A loop tyrosine stands out in the binding site of the target, an ASCH domain-containing protein from Bacillota. In the starting design, an 87-residue minibinder, it lay against phenylalanines from the binder's first helix. All structures and outcomes here were computed with a structural model and remain unverified by experiment.

Target sequence: MKAIENTNKTYFECFAFGDNPEMADELLALVLSGKKTATVSVVLENEQVPSVGDLSLVLDGHGNPACVIKTVYLEIVKFCDLTWDMVKLEGEDETFEQWRTGNIRYWTRDAIKRGYTFTEQTPITFERFEVVEVFNK

Starting binder: GESFYDNDEFLENNWAKVIPDVGSFKEFLKAVLNPSPEDREEAKRILKEFLKKHGVESIRDLSYKEAREFRRIMREKGFKVFFRIVL

Computed backbone of the complex, before any changes:
Amino acid sequence: MKAIENTNKTYFECFAFGDNPEMADELLALVLSGKKTATVSVVLENEQVPSVGDLSLVLDGHGNPACVIKTVYLEIVKFCDLTWDMVKLEGEDETFEQWRTGNIRYWTRDAIKRGYTFTEQTPITFERFEVVEVFNK
Amino acid sequence: GESFYDNDEFLENNWAKVIPDVGSFKEFLKAVLNPSPEDREEAKRILKEFLKKHGVESIRDLSYKEAREFRRIMREKGFKVFFRIVL
Repeated sequence: MKAIENTNKTYFECFAFGDNPEMADELLALVLSGKKTATVSVVLENEQVPSVGDLSLVLDGHGNPACVIKTVYLEIVKFCDLTWDMVKLEGEDETFEQWRTGNIRYWTRDAIKRGYTFTEQTPITFERFEVVEVFNK
Repeated sequence: GESFYDNDEFLENNWAKVIPDVGSFKEFLKAVLNPSPEDREEAKRILKEFLKKHGVESIRDLSYKEAREFRRIMREKGFKVFFRIVL
């Protein structure tokens, strides 16, 4: 009992998916429908990555709490080593080529904007998660 | 038409959930659902000063190094800040 409460004492992150309200709502809908069960992010120096069991609070496009997800799988993989079987779980694309093209475009622009380097060898966090609570408001 | 979403509002609510470091998930969730007006105004003041110092208009325009420094400053003030973009 106390160990479970202490495990839930430290949460990892609070976020909306994507970088704009429309994307946040669209990706959230995929999560709530069960179509999206994984997410990817660039590993940047000195940033923490989640551990299995960590909880994260997911916000909608207006910044309101929408659900809680629990990390159930984590792997840090070079971008070039990601496979379709992994990334299809993001639920956003129909083919590996679409997924790669979109993410290369996004991270290339983001890297220039924020001052980091993105290449085929860039470490990527691949995370699978489960929805453990949904808020209705 | 143009997008009507407010980037400042989105960033205020999502760029860095600038909330008190409260130590438990239940207290964290309560703080997000019912943020203290005083804490929000203090966090906004600190952010505005930081953006002005660095010559940027939005938290999204901070470099990776600047975002890390902002997170450090906020932690010293007792606020938890989340910066990661997740796809």

Each variant was made from the parent sequence, meaning the best design up to that point. Residues belong to the binder unless identified as the target's.

## Variant 1: Y64F

Following Y64F, predicted binding to the target was greatly reduced. In helix 3, Y64 had rested against target L44 and E45 and hydrogen-bonded to the latter's backbone. Phenylalanine lacks the hydroxyl for that bond, which may be why the variant had no reliable placement on the target. It was discarded.

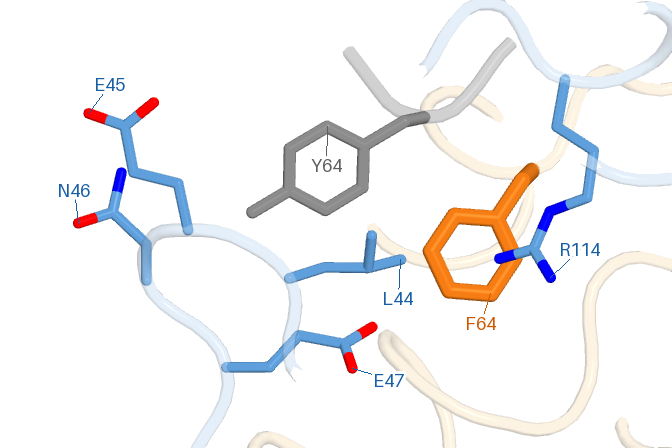
Y64F laid onto the parent pose near target L44, E45 and E47, with the old side chain gray, the new one orange and target residues blue. Here and below, any dashes link polar atoms that lie close in one sampled model; the description keeps to bonds found in a majority of the models.

## Variant 2: W15F and G23K

Of the two, the parent sequence and the W15F/G23K variant, the better predicted binder was by far the parent. Both positions lay in loops, where W15 had no stable target contact and G23 only grazed target K9. The variant's binding mode was uncertain, and this pair alone could not show which change was responsible.

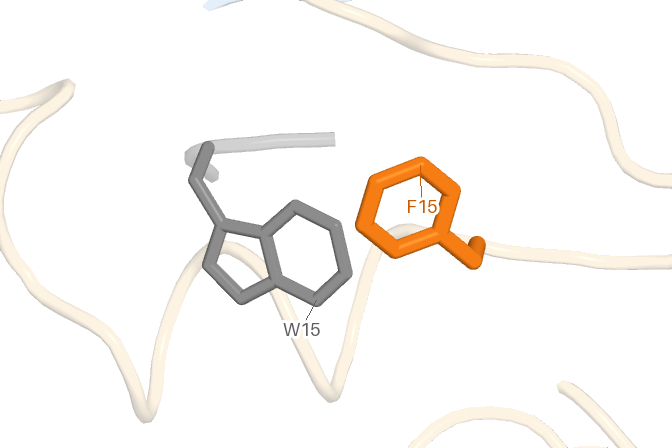
W15F laid onto the parent pose, with no target residue close enough to draw.

## Variant 3: G23K

G23K alone sharply weakened predicted binding and was rejected. No dependable complex emerged, so the lysine was enough to account for the previous result. Glycine allows backbone angles that other residues disfavor, and the loop beside target K9 may have needed that freedom.

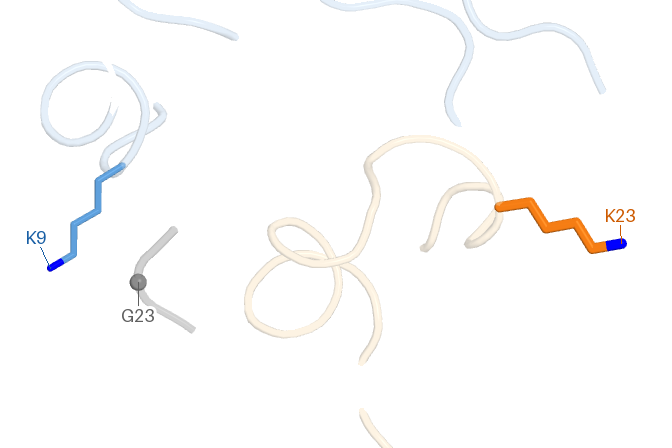
G23K overlaid on the parent pose beside target K9.

## Variant 4: S24W

Once S24W was in place, the binder was expected to hold the target far more loosely. S24, in the loop just before helix 1, had only brushed target Y11. A bulky indole may not have fitted there, although the variant had no settled pose to confirm it. Serine stayed.

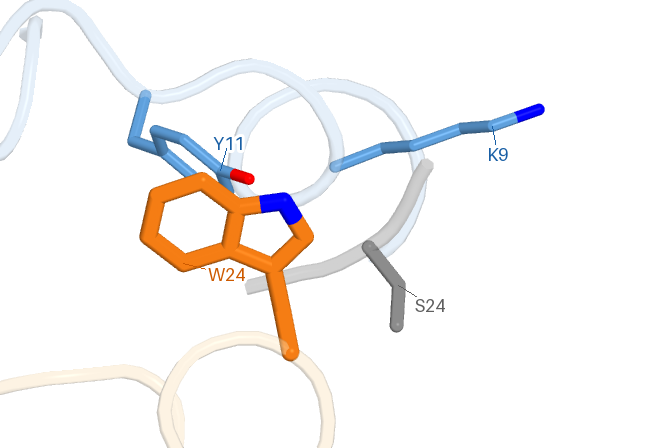
S24W overlaid on the parent pose near target K9 and Y11.

## Variant 5: G23K and A67L

Under G23K and A67L, modelled binding was much worse, and the starting design remained the parent. A67, in helix 3, had made no lasting target contact, and the variant could not be placed reliably. Since G23K had done the same alone, this revealed little about A67L.

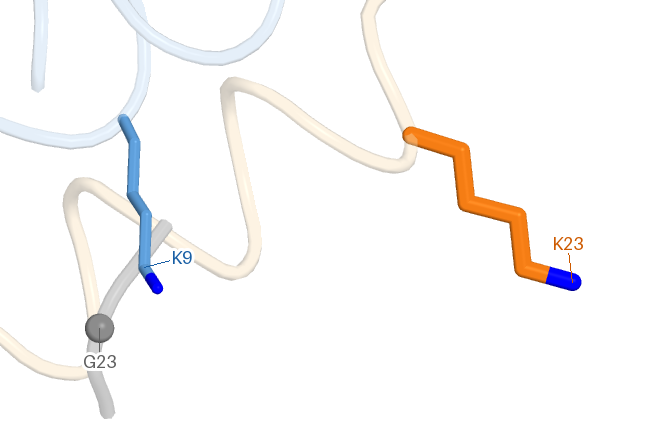
G23K from this pair, laid onto the parent pose beside target K9.

## Variant 6: W15F and F28L

Following W15F and F28L, predicted binding was greatly enhanced, and both changes entered the parent sequence. F15 lay against target R114, whereas the tryptophan had lacked a regular partner. In helix 1, L28 kept the phenylalanine's contacts with target Y11, C14 and L57.

Nearby, S24 met target N8, and F25 gained a backbone hydrogen bond with target K9 and packing against target L57, which V32 no longer reached. The smaller leucine may have let the helix settle better on this hydrophobic patch, but neither change was tested alone.

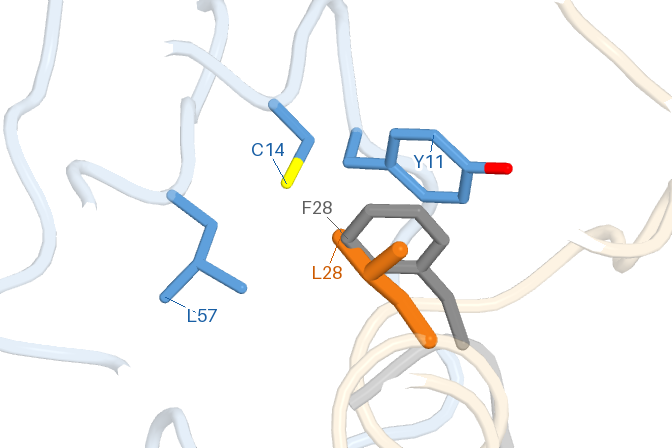
F28L beside target Y11, C14 and L57.

## Variant 7: R68V and R84S

Between the parent sequence and the R68V/R84S variant, the prediction strongly favored the parent. R68, in helix 3, had only skimmed target E45, N46 and E47, while R84, in the C-terminal tail, had formed a salt bridge with target E13. Neither replacement held a contact.

The binder shifted, bringing its F15 against target D19, N20 and P21 and taking I85 off target S41, Y106 and W107. Removing positive charge beside an acidic surface was a plausible cause.

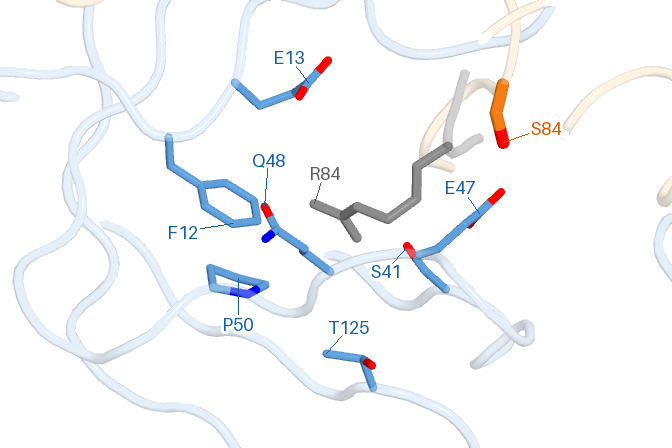
R84S among target residues including E13, S41 and E47.

## Variant 8: V22I and L28V

V22I with L28V weakened computed binding severely, and neither was kept. V22, in a loop, had packed against target Y11 and bonded to it through its own backbone, but I22 did neither. V28 still reached target Y11 but lost target C14 and L57, suggesting that valine was too short to span the patch. New contacts from binder F15 did not compensate, and either change could have caused the loss.

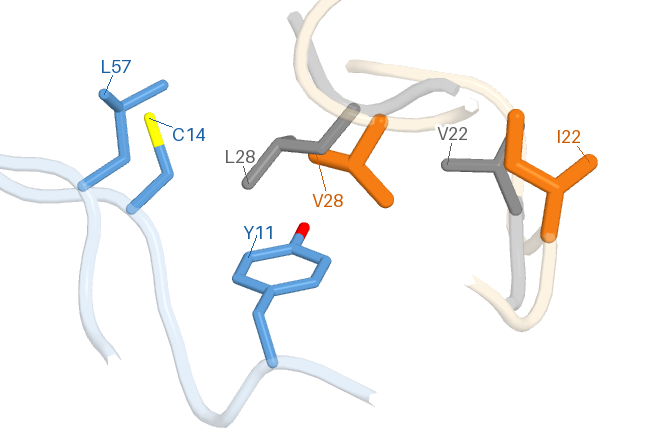
L28V and V22I with target Y11, C14 and L57.

## Variant 9: F10I and K26F

With F10I and K26F introduced, the binder was predicted to bind much more loosely, so the parent stood. F10, in a loop, had no persistent target contact, and K26, in helix 1, had shared a backbone hydrogen bond with target T7. The variant lacked a well-defined pose, which these contacts did not explain.

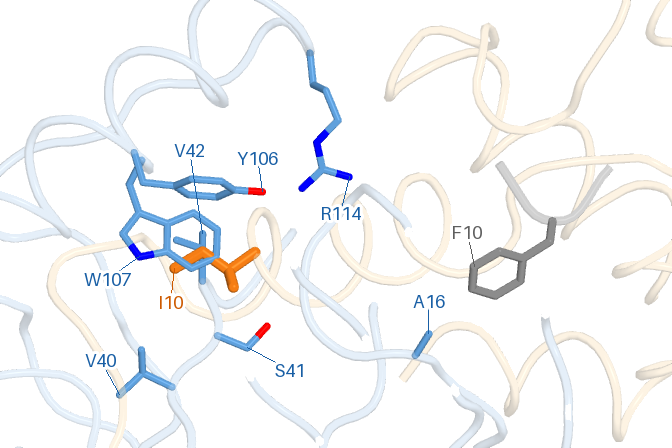
F10I laid onto the parent pose, with target A16, Y106, W107 and R114 among the residues drawn.

## Variant 10: R71D and R84Y

Under R71D and R84Y, predicted binding was far worse, and the pair was dropped. R71, in helix 3, had formed a salt bridge with target E47, as R84 had with target E13. Aspartate reversed one charge and tyrosine removed the other, which together could explain why no convincing complex formed.

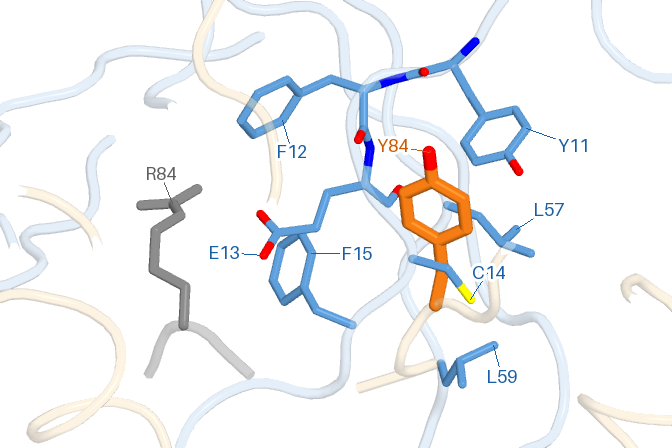
R84Y overlaid on the parent pose, with target Y11, E13 and C14 among the residues drawn.

## Variant 11: F82W and I85Q

Following F82W and I85Q, modelled binding fell steeply, leaving the parent unchanged. In strand 2, W82 covered target Y11 and E13 as F82 had. In the tail, I85 had packed against target Y106, W107 and R114 and made a backbone hydrogen bond to target S41, whereas Q85 offered only a hydrogen bond to target Y106. Lost hydrophobic packing seemed the likelier cause, though the changes were not separated.

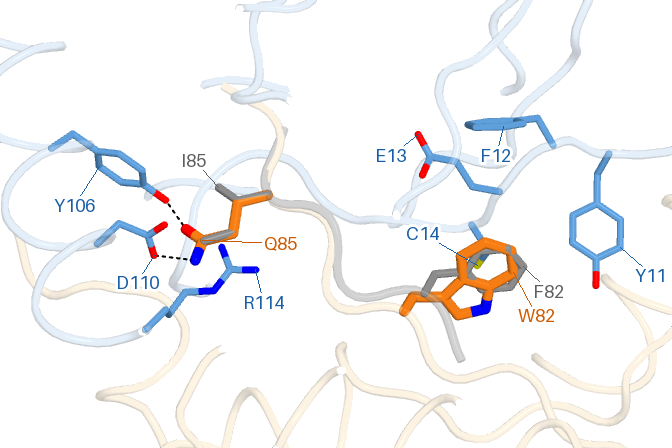
I85Q and F82W with target residues including Y11, E13, Y106 and R114.

## Variant 12: S24E and R60K

Of the parent sequence and the S24E/R60K variant, the parent was predicted to bind much better. S24 had rested on target N8, and loop residue R60 had lightly touched target D19 and K113. The variant had no clear placement. As with S24W, a larger residue at position 24 may have fitted poorly, but R60K could also have contributed.

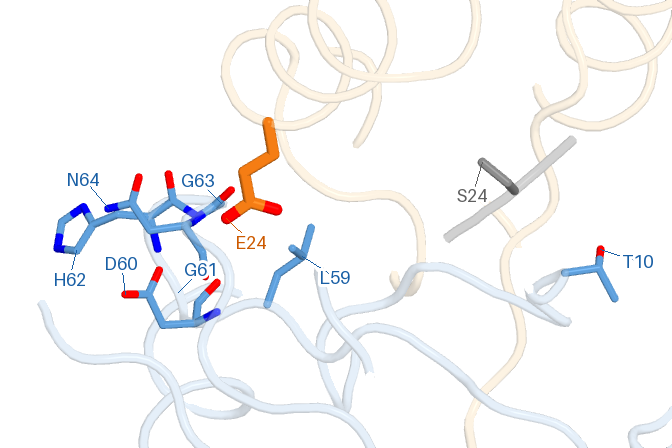
S24E laid onto the parent pose, with target T10 and L59 through N64.

## Variant 13: R84K

R84K weakened predicted binding and was not retained. Lysine preserved the charge but lost the salt bridge with target E13, making only glancing contact with it and target A16. Neighboring I85 gained target D19 but lost target S41, W107 and R114. Arginine's longer reach and broad guanidinium group apparently mattered beyond charge alone.

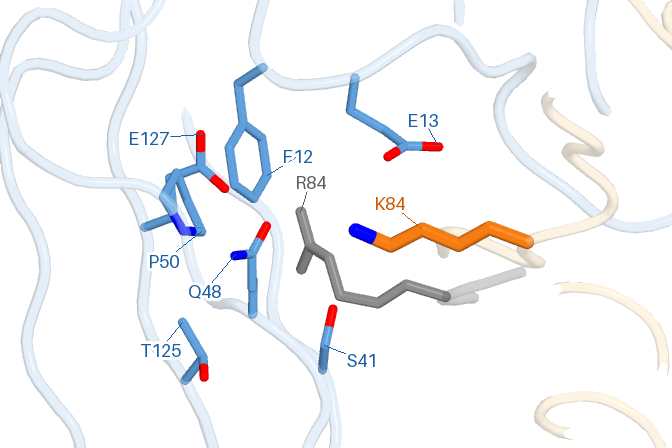
R84K near target E13, S41, P50 and E127.

## Variant 14: F10I and K17R

Once F10I and K17R were made, the binder was expected to bind more tightly, and this variant became the parent sequence. Position 10 still had no consistent target contact. In strand 1, K17 had lain against target A16, while R17 lay against target L59.

Elsewhere, the L62 backbone gained a hydrogen bond to target R114, which I85 no longer touched, and K80 met target Y11. The direct contact pointed to K17R, but an indirect effect of F10I remained possible.

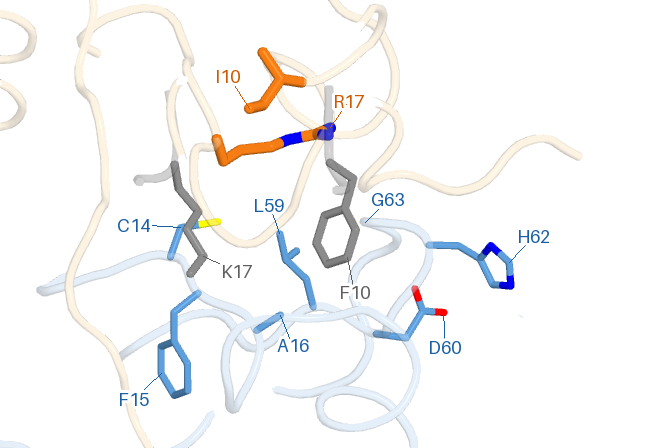
K17R and F10I with target residues including A16, L59 and D60.

## Variant 15: G23N and L62P

Under G23N and L62P, computed binding was much worse, with no trustworthy pose, and both were rejected. G23 had sat at the edge of target K9, T10 and Y11, and loop residue L62 had bonded through its backbone to target R114. Losing glycine and adding proline both restrict a backbone, so either loop may have been distorted.

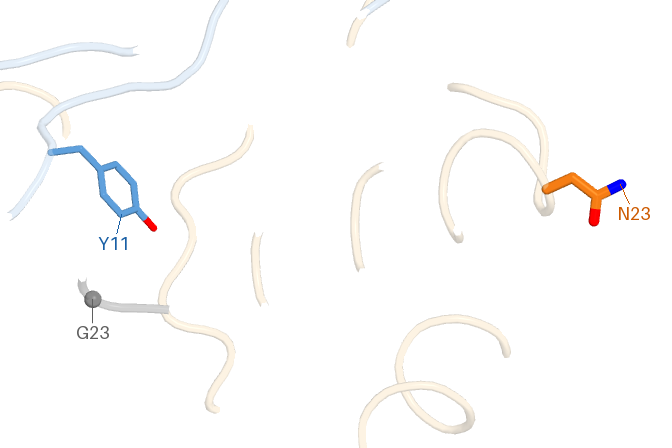
G23N overlaid on the parent pose beside target Y11.

## Variant 16: V22M and S24R

Following V22M and S24R, predicted binding was heavily reduced, so the parent was kept. V22 had made a backbone hydrogen bond to target Y11, and S24 had packed against target N8. The variant's position was unresolved, but the result again suggested that this loop tolerated larger side chains poorly.

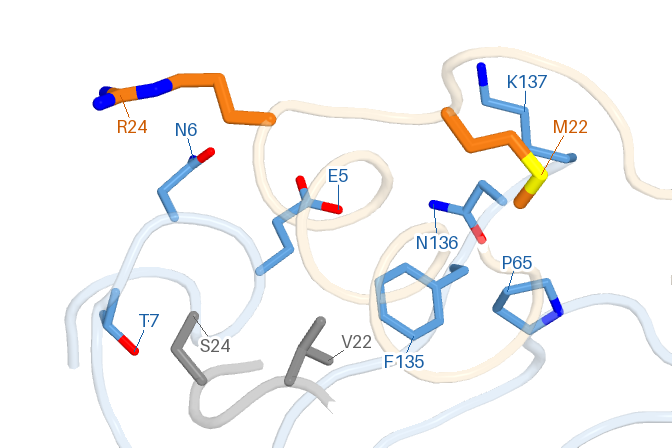
S24R and V22M laid onto the parent pose, with target E5, T7, P65 and F135 among the residues drawn.

## Variant 17: A67L

Of the two, the parent sequence and the A67L variant, the better predicted binder was the variant, which was carried forward. Where alanine had no regular contact, leucine just reached target R114. R84 also gained packing against target P50 and a salt bridge with target E127.

So light a direct contact hardly explained the gain, and leucine may instead have steadied helix 3. Its earlier failure alongside G23K probably reflected the lysine.

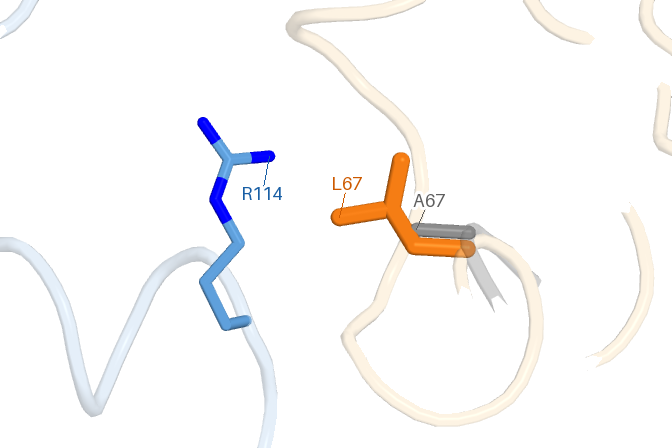
A67L beside target R114.

## Variant 18: Y64F

Y64F, made in this later parent, had essentially no effect on predicted binding, and tyrosine was retained. F64 kept the packing against target L44, E47 and R114 and the backbone bond with the last of these. It lost the hydrogen bonds to target E45 and E47, and R84 lost target P50 and E127. The same change had been very costly in the starting design, suggesting that the hydroxyl mattered less once the rest of the interface was better supported.

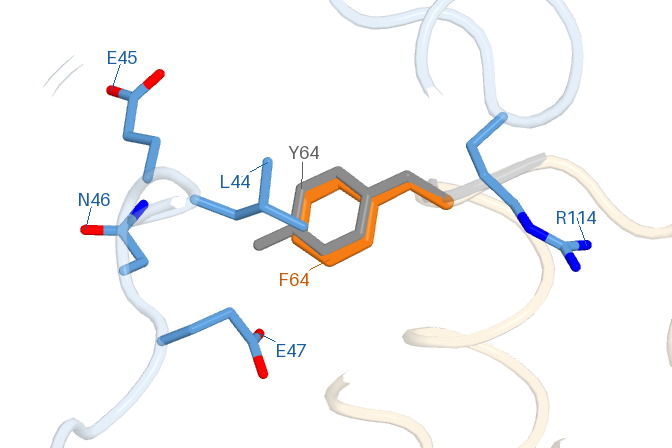
Y64F with target L44, E45, N46, E47 and R114.

## The resulting design

The best design was variant 17, carrying F10I, W15F, K17R, F28L and A67L. It was predicted to bind far better than the start, with a well-defined interface.

Final binder: GESFYDNDEILENNFARVIPDVGSFKELLKAVLNPSPEDREEAKRILKEFLKKHGVESIRDLSYKELREFRRIMREKGFKVFFRIVL

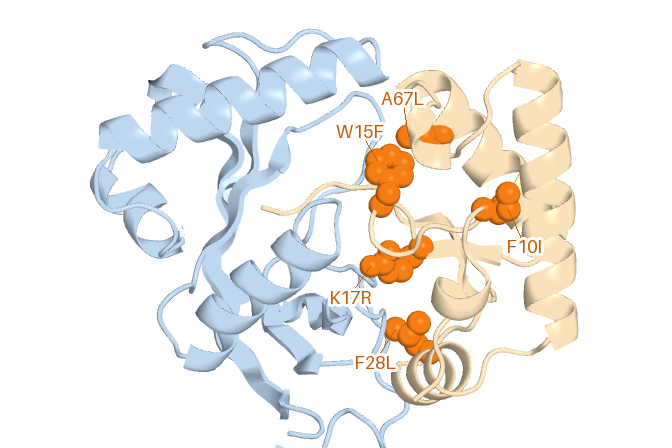
The whole final complex, with the target pale blue, the binder pale orange and side chains that differ from the start as orange spheres.

## What the target wants from a binder

The predictions favored a hydrophobic face on helix 1, with F25, L28, L29, V32 and L33 covering the patch around target Y11, L57 and P65, and F82 adding an aromatic ring beside that tyrosine. Leucine served well at position 28, together with phenylalanine at 15. In the tail, they favored arginine at 84 for target E13, followed by nonpolar I85, V86 and L87. These packed against target F15, F17, Y106 and W107 while making backbone hydrogen bonds.

Along helix 3, the preferred design offered an aromatic ring at 64, leucine at 67 and arginine at 71 toward target L44, R114 and E47. Arginine at 17 was favored in combination with isoleucine at 10. Positions 25, 29, 32, 33, 86 and 87 were never varied, so their roles rested on modelled contacts alone.

The predictions argued most directly against replacing G23, putting bulk at S24 or exchanging R84, even for lysine. Paired changes also cautioned against enlarging V22, shortening L28, placing proline at 62, making 71 acidic or making 85 polar.